# Mutating a minibinder against MutT4

The starting design was a 94-residue helical minibinder, modeled against the mutator protein MutT4 from Planctomycetes bacterium Poly30.

Target: MAWARSRRSGAGEVEVLTAEEDTLLPMHTPSFTHAGGVVLRLQPGASPLVLVVRPSSGSRSEWVLPKGHIEPGESAEEAAVREVAEEAGVAASDPHYVGFIRYEASRGHVSCAFYSMNEDGPVPSEEDRPVAWLGLEKLRGLMRYPETLALVERAIELRAPR

Starting design: MPRPRTRDEREAADRALYRRFEAARPQEIPALMREVMRRIDALPSEAEREEAAEILKELRRRLSPEQKEVFKQAQRLYLILRLRVRQRRRRRRR

Predicted structure:
Amino acid sequence: MAWARSRRSGAGEVEVLTAEEDTLLPMHTPSFTHAGGVVLRLQPGASPLVLVVRPSSGSRSEWVLPKGHIEPGESAEEAAVREVAEEAGVAASDPHYVGFIRYEASRGHVSCAFYSMNEDGPVPSEEDRPVAWLGLEKLRGLMRYPETLALVERAIELRAPR
Amino acid sequence: MPRPRTRDEREAADRALYRRFEAARPQEIPALMREVMRRIDALPSEAEREEAAEILKELRRRLSPEQKEVFKQAQRLYLILRLRVRQRRRRRRR
Repeated sequence: MAWARSRRSGAGEVEVLTAEEDTLLPMHTPSFTHAGGVVLRLQPGASPLVLVVRPSSGSRSEWVLPKGHIEPGESAEEAAVREVAEEAGVAASDPHYVGFIRYEASRGHVSCAFYSMNEDGPVPSEEDRPVAWLGLEKLRGLMRYPETLALVERAIELRAPR
Repeated sequence: MPRPRTRDEREAADRALYRRFEAARPQEIPALMREVMRRIDALPSEAEREEAAEILKELRRRLSPEQKEVFKQAQRLYLILRLRVRQRRRRRRR
């Protein structure tokens, strides 16, 4: 998947990574290595807040979406719910596929599926990473990769009232 | 705000939870964890649920490495089952 490039033609024009087409069978799903969540806290009359965590390594000035490896016997959707709980201490519900990000990391290829979700209560996290709920405007300056912001924007659009 | 418990009631509940986990054999931890998580999910206020989750997190830190692994796997199973139940409820409401 190619790197998405942001264009500044008026406010808000963003090129989003192509969401994968739905598959009819789980075993024909693309080979994702990782899964993560765009967990939303909806606010009446205001922009939604997004669940974010500090990265496990790297710059302490940025925020990232919770994500991690898909375990054997686990679907990408199940992994996304589990990783949100383990990293951020949130039990999320109502997952819907948003899209994916691909890149090469020092530890290998990453292909990460992302699911939008609703906040649905706390659970004990496994990690002591700082956690925050931040609005999209603040996140624009705090997320390193434009692809991640594009996923967040898409998740918000999919959950917007009709 | 929902009705918070008094300090004495919270401390008593904490001690009871610790005693249950201390008395449990490792093979009993999965069922105990599932019961506790269901009860936390049913608490009436967000503040109570958050406090209970923090208590469970602290309890887990005190477990042996073997017990921590069993706790971790029990939580993973609980989250999967919870997800499936909520998905069925959502489909019926459509």

The binder's third helix lay along a target loop running from P122 to D128. Its fourth helix touched the same loop, crossed the target helix bearing E77, E78 and A85, and reached the target's D120 and D94. All structures here were computed, and every effect on binding is a prediction drawn from them.

## The loop and its surroundings

The first mutant combined A53M, R61Y, Q75V and R76Q, and ranked far lower than the start. It could not be placed reliably on the target. The original residues had packed on the target's P122 and V123, hydrogen-bonded to its P124 backbone and formed salt bridges with its D128, E71 and E86, so the blame could not be assigned to one mutation.

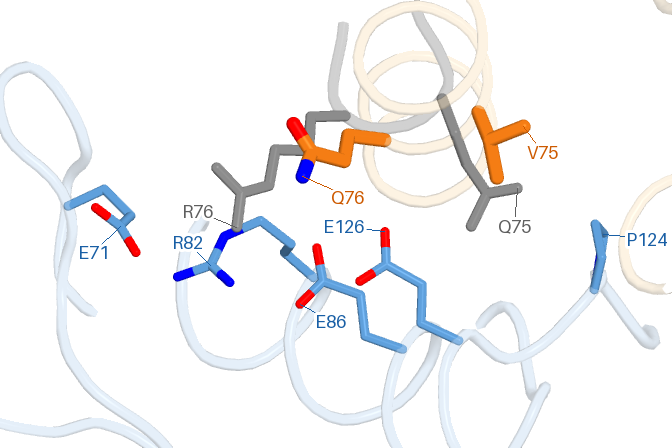
R76Q and Q75V overlaid on the starting pose near target E71, E86 and P124, with old side chains gray, new ones orange and target residues blue. Here and below, any dashes link polar atoms that lie close in one sampled model; a bond that most other predictions lack is treated as absent in the text.

R82Y alone brought a large predicted loss. The binder's arginine had held the target's D120 through a salt bridge and a backbone hydrogen bond. Tyrosine has no positive charge to offer, which may explain why the model found no convincing placement.

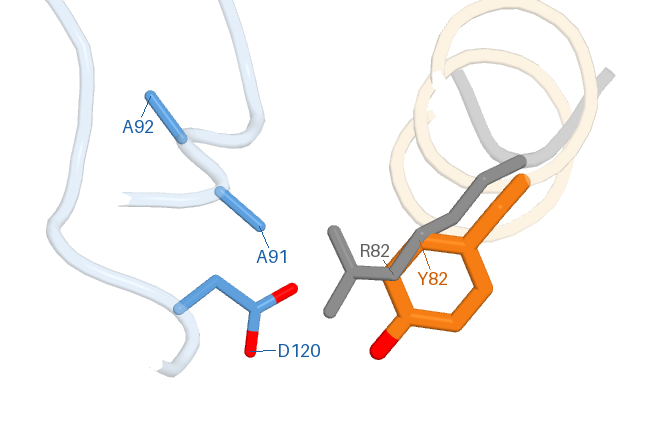
R82Y overlaid on the starting pose, beside target A91, A92 and D120.

A53G scored far below the start. Alanine's methyl group had rested on the target's P122 and V123, and without it the pose became uncertain. Glycine both removes that packing and tends to loosen a helix.

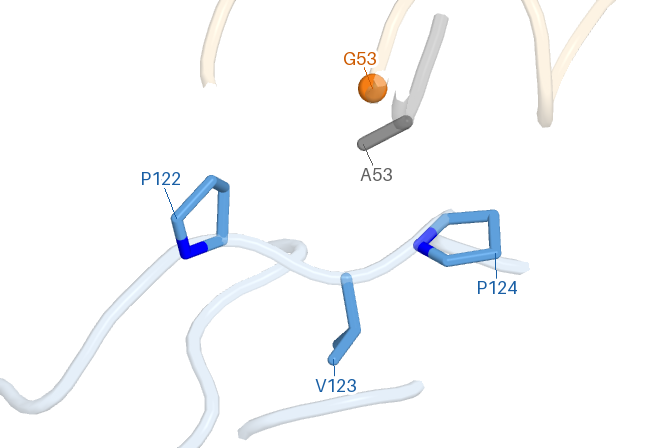
A53G overlaid on the starting pose, beside target P122, V123 and P124.

A53Y also ranked much lower, again with no dependable pose. Taken with the glycine result, this suggested a snug spot against the target loop, with room for a methyl group but not an aromatic ring.

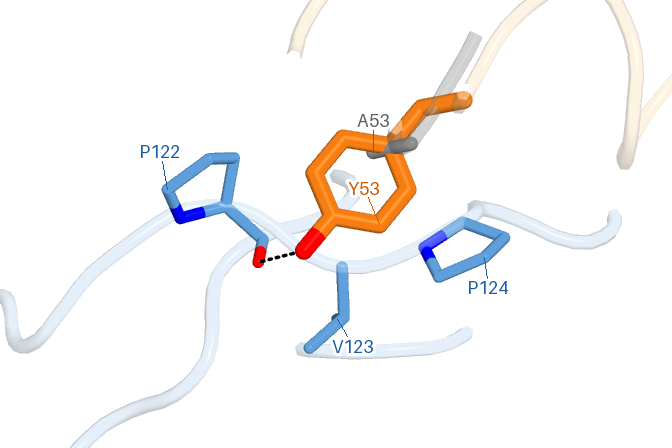
A53Y beside target P122, V123 and P124.

## The fourth helix and its acidic neighbors

R84H left the ranking essentially unchanged, and the start stayed in place. A salt bridge to the target's E78 became a hydrogen bond to the same residue, apparently an adequate substitute.

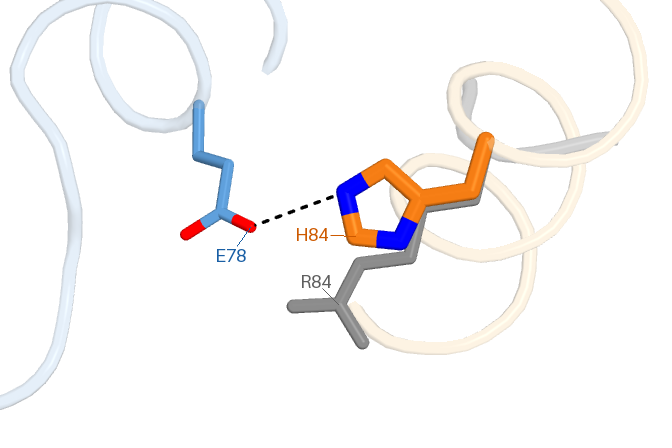
R84H beside target E78.

Together, K72R, Q75W, R82Y and R86N produced a steep predicted loss. The replaced residues had touched the target's E126, P124 and D120, and the mutant had no trustworthy pose. R82Y had done as much alone, so little could be learned about the other mutations.

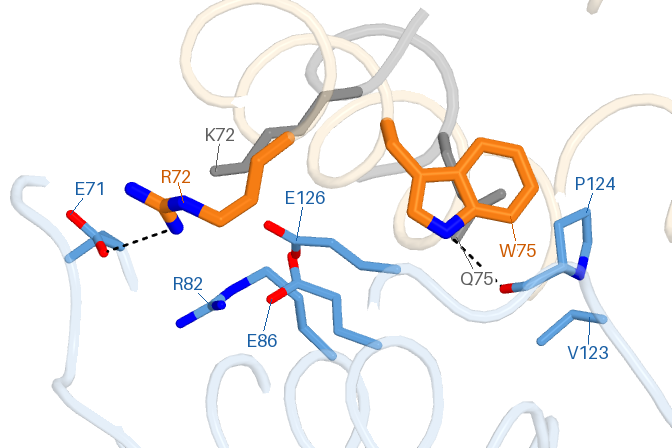
K72R and Q75W near target E86, P124 and E126.

I80R scored far above the start and became the current lead. Isoleucine had only packed against the target's E78. Arginine kept that packing and added a salt bridge, probably because its long stem could lie along the glutamate while its tip met the charge.

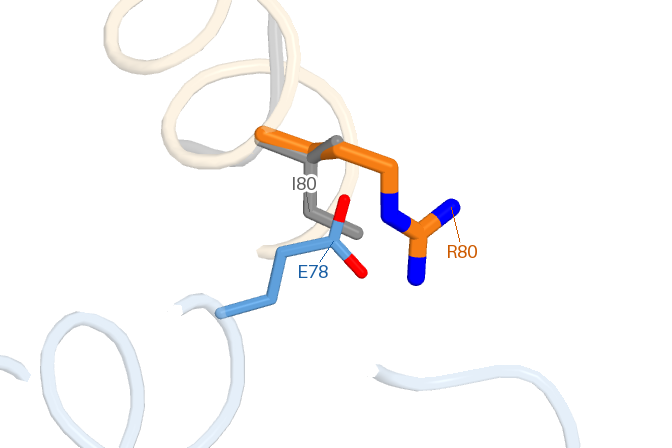
I80R beside target E78.

## The third helix and the turn before it

The next mutant carried E50R, A53V, R60Q and the reversion R80I, and ranked far below the current lead. The new salt bridge to the target's E78 vanished, R50 sat near the target's positively charged R41, and Q60 lacked the old hydrogen bond to the target's S125 backbone. Although V53 extended its packing to the target's P124, the binder's K57 lost its bonds to S125, E127 and D128 on that loop. Undoing I80R likely accounted for part of the loss.

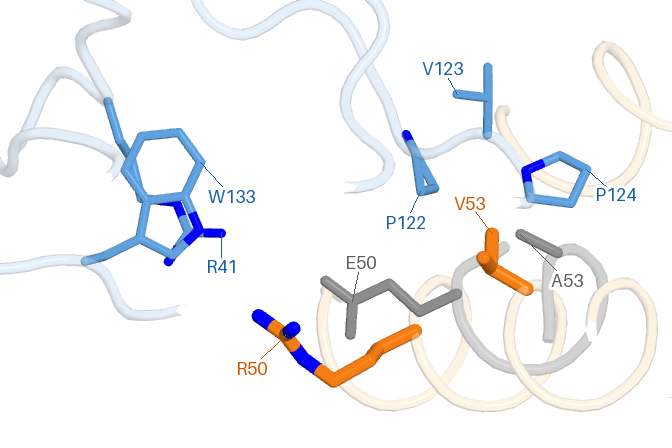
A53V and E50R near target R41, P122, V123 and P124.

S45T made no appreciable difference to the ranking and was not kept. Neither side chain had a lasting contact with the target from this binder loop.

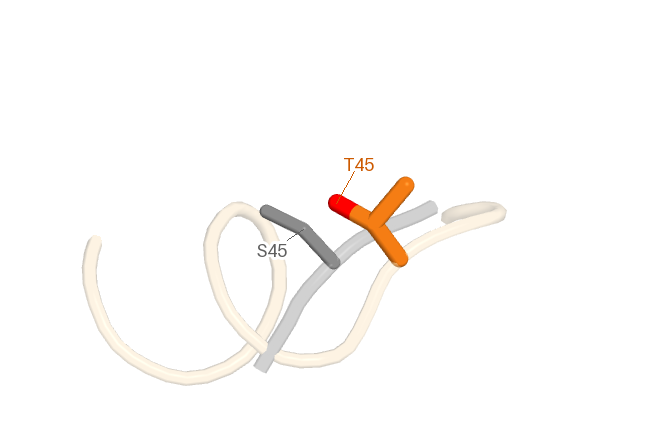
S45T, with no target residue close enough to draw.

Pairing E50R with L56A gave a predicted gain and a new lead. R50 packed on the target's P122 as glutamate had, despite the nearby positive charge of the target's R41. The smaller A56 still touched the target's P124, though the binder's F71 no longer did. These contacts did not explain the gain, and neither mutation was tested alone.

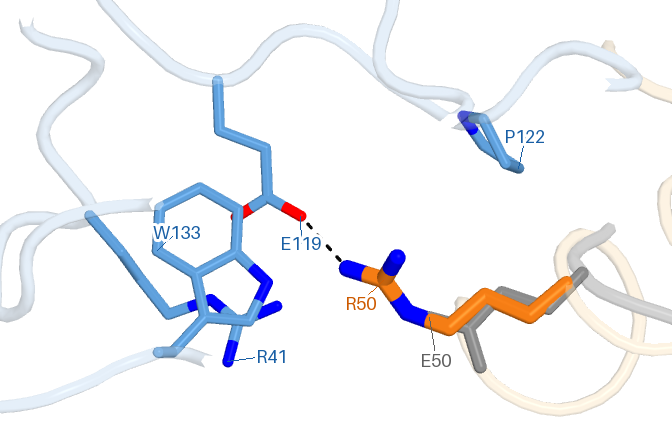
E50R among target R41, E119, P122 and W133.

## Where the fourth helix meets the loop

K72V ranked far lower than the current lead. Lysine had only grazed the target's E86 and E126, whereas valine packed on E126, and the binder's K57 stopped packing on the target's S125. Such small shifts hardly explained the result. Losing a positive charge among glutamates may have mattered, as may valine's poor fit in helices.

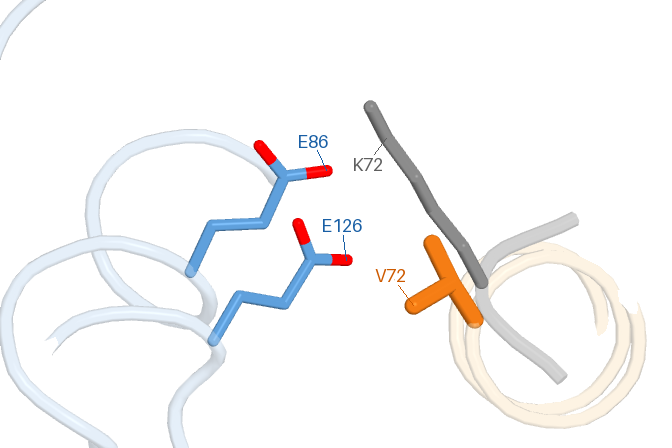
K72V near target E86 and E126.

Q75R was a large predicted loss too. Arginine kept glutamine's hydrogen bond to the target's P124 backbone and added a salt bridge to its E126. Elsewhere, the binder's R60 lost its hydrogen bond to the target's S125, and the binder's R76 traded the target's E86 for E74. The new charge pair seemed to come at the cost of disturbing its neighbors.

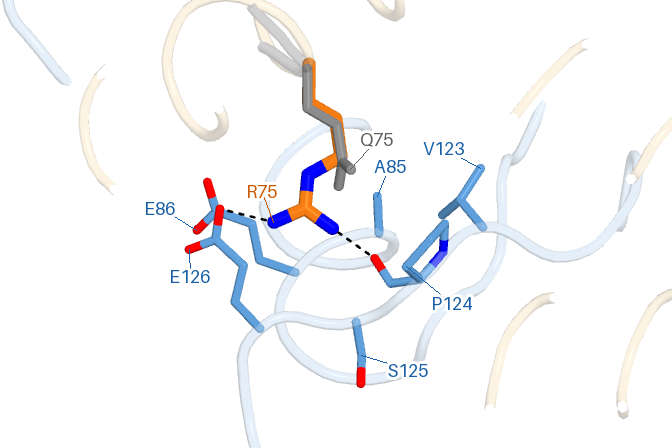
Q75R among target A85, E86, P124 and E126.

## Along the acidic surface

A mutant with R61K, K72I, R80E and R86F scored well below the current lead, with no reliable placement. The arginines had paired with the target's D128, E78 and D120, and the lysine had sat near its E126. Stripping positive charge and adding a glutamate opposite E78 plausibly hurt, though the individual effects could not be separated.

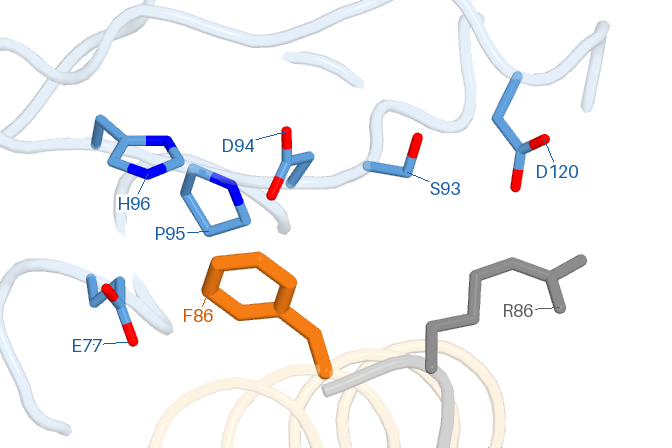
R86F near target D94, P95, H96 and D120.

R82N ranked lower than the current lead. Asparagine kept none of arginine's contacts with the target's D120, and the binder's R50 slipped off the target's P122. As with tyrosine, a neutral side chain appeared unable to stand in for the salt bridge.

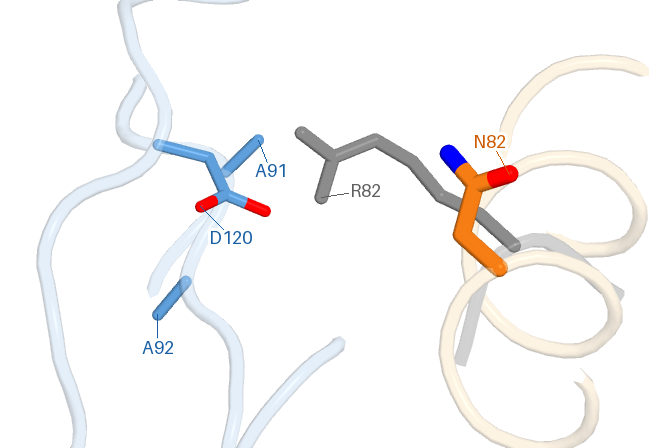
R82N near target A91, A92 and D120.

Y18A, L43G, E46L and Q75F together scored above the current lead and replaced it. Binder positions 18 and 43 had no steady target contact before or after. E46L removed a negative charge near the target's E119 and left a leucine brushing its P122. F75 gave up a backbone hydrogen bond to pack on the target's A85, V123 and P124. The binder's L79 also gained packing on the target's R82, while the binder's R60 lost it on E126. Filling a nonpolar patch and easing repulsion were both plausible causes, but neither was isolated.

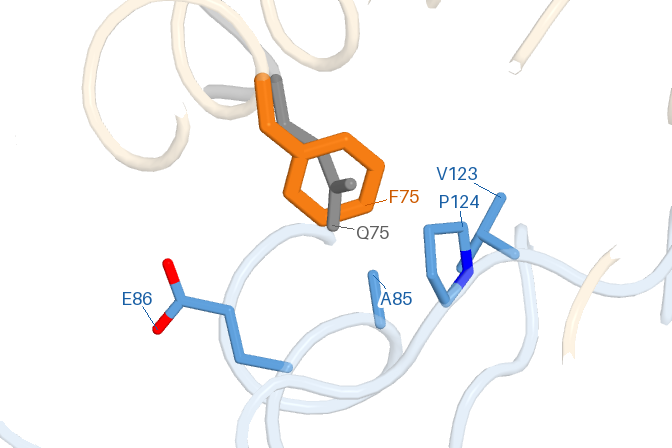
Q75F among target A85, E86, V123 and P124.

R80M with R82L led to a heavy predicted loss. Methionine still packed on the target's E78 but formed no salt bridge, and leucine lost touch with the target's D120. The binder's R76 gained packing on the target's E86, evidently too little to compensate.

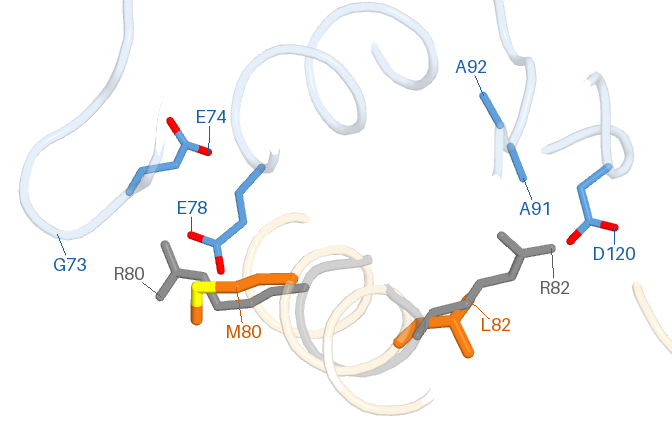
R80M and R82L near target E78 and D120.

## What the target wants

The best design carried Y18A, L43G, E46L, E50R, L56A, Q75F and I80R. It ranked far higher than the start, with a confidently predicted interface.

Final design: MPRPRTRDEREAADRALARRFEAARPQEIPALMREVMRRIDAGPSLAERREAAEIAKELRRRLSPEQKEVFKQAFRLYLRLRLRVRQRRRRRRR

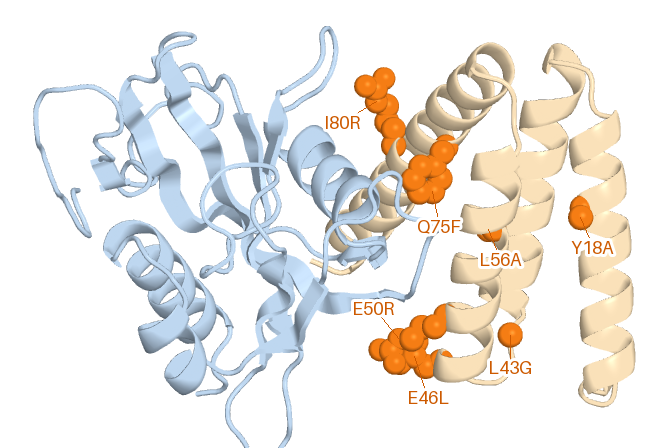
The final complex, with the target pale blue, the binder pale orange and side chains that differ from the start as orange spheres.

The predictions favored long, positively charged side chains facing the target's acids. The clearest cases were binder R80 against target E78 and binder R82 against target D120, with lysine also preferred over valine at binder position 72, near target E126. In the final model, binder K57 and R61 paired with target D128, R76 with E71 and E86, R86 with D120, R90 with D94 and R50 with E119, though none of these was tested alone. Binder position 84 accepted histidine as well as arginine.

Around the target's A85 and P122 to P124, the models favored close nonpolar packing: alanine at binder position 53 and, with less direct evidence, alanine at 56 and phenylalanine at 75. They argued against glycine or a large ring at 53, neutral replacements at 82, and giving up the charge at 80. They also disfavored arginine at 75, where an added salt bridge came with lost bonds nearby.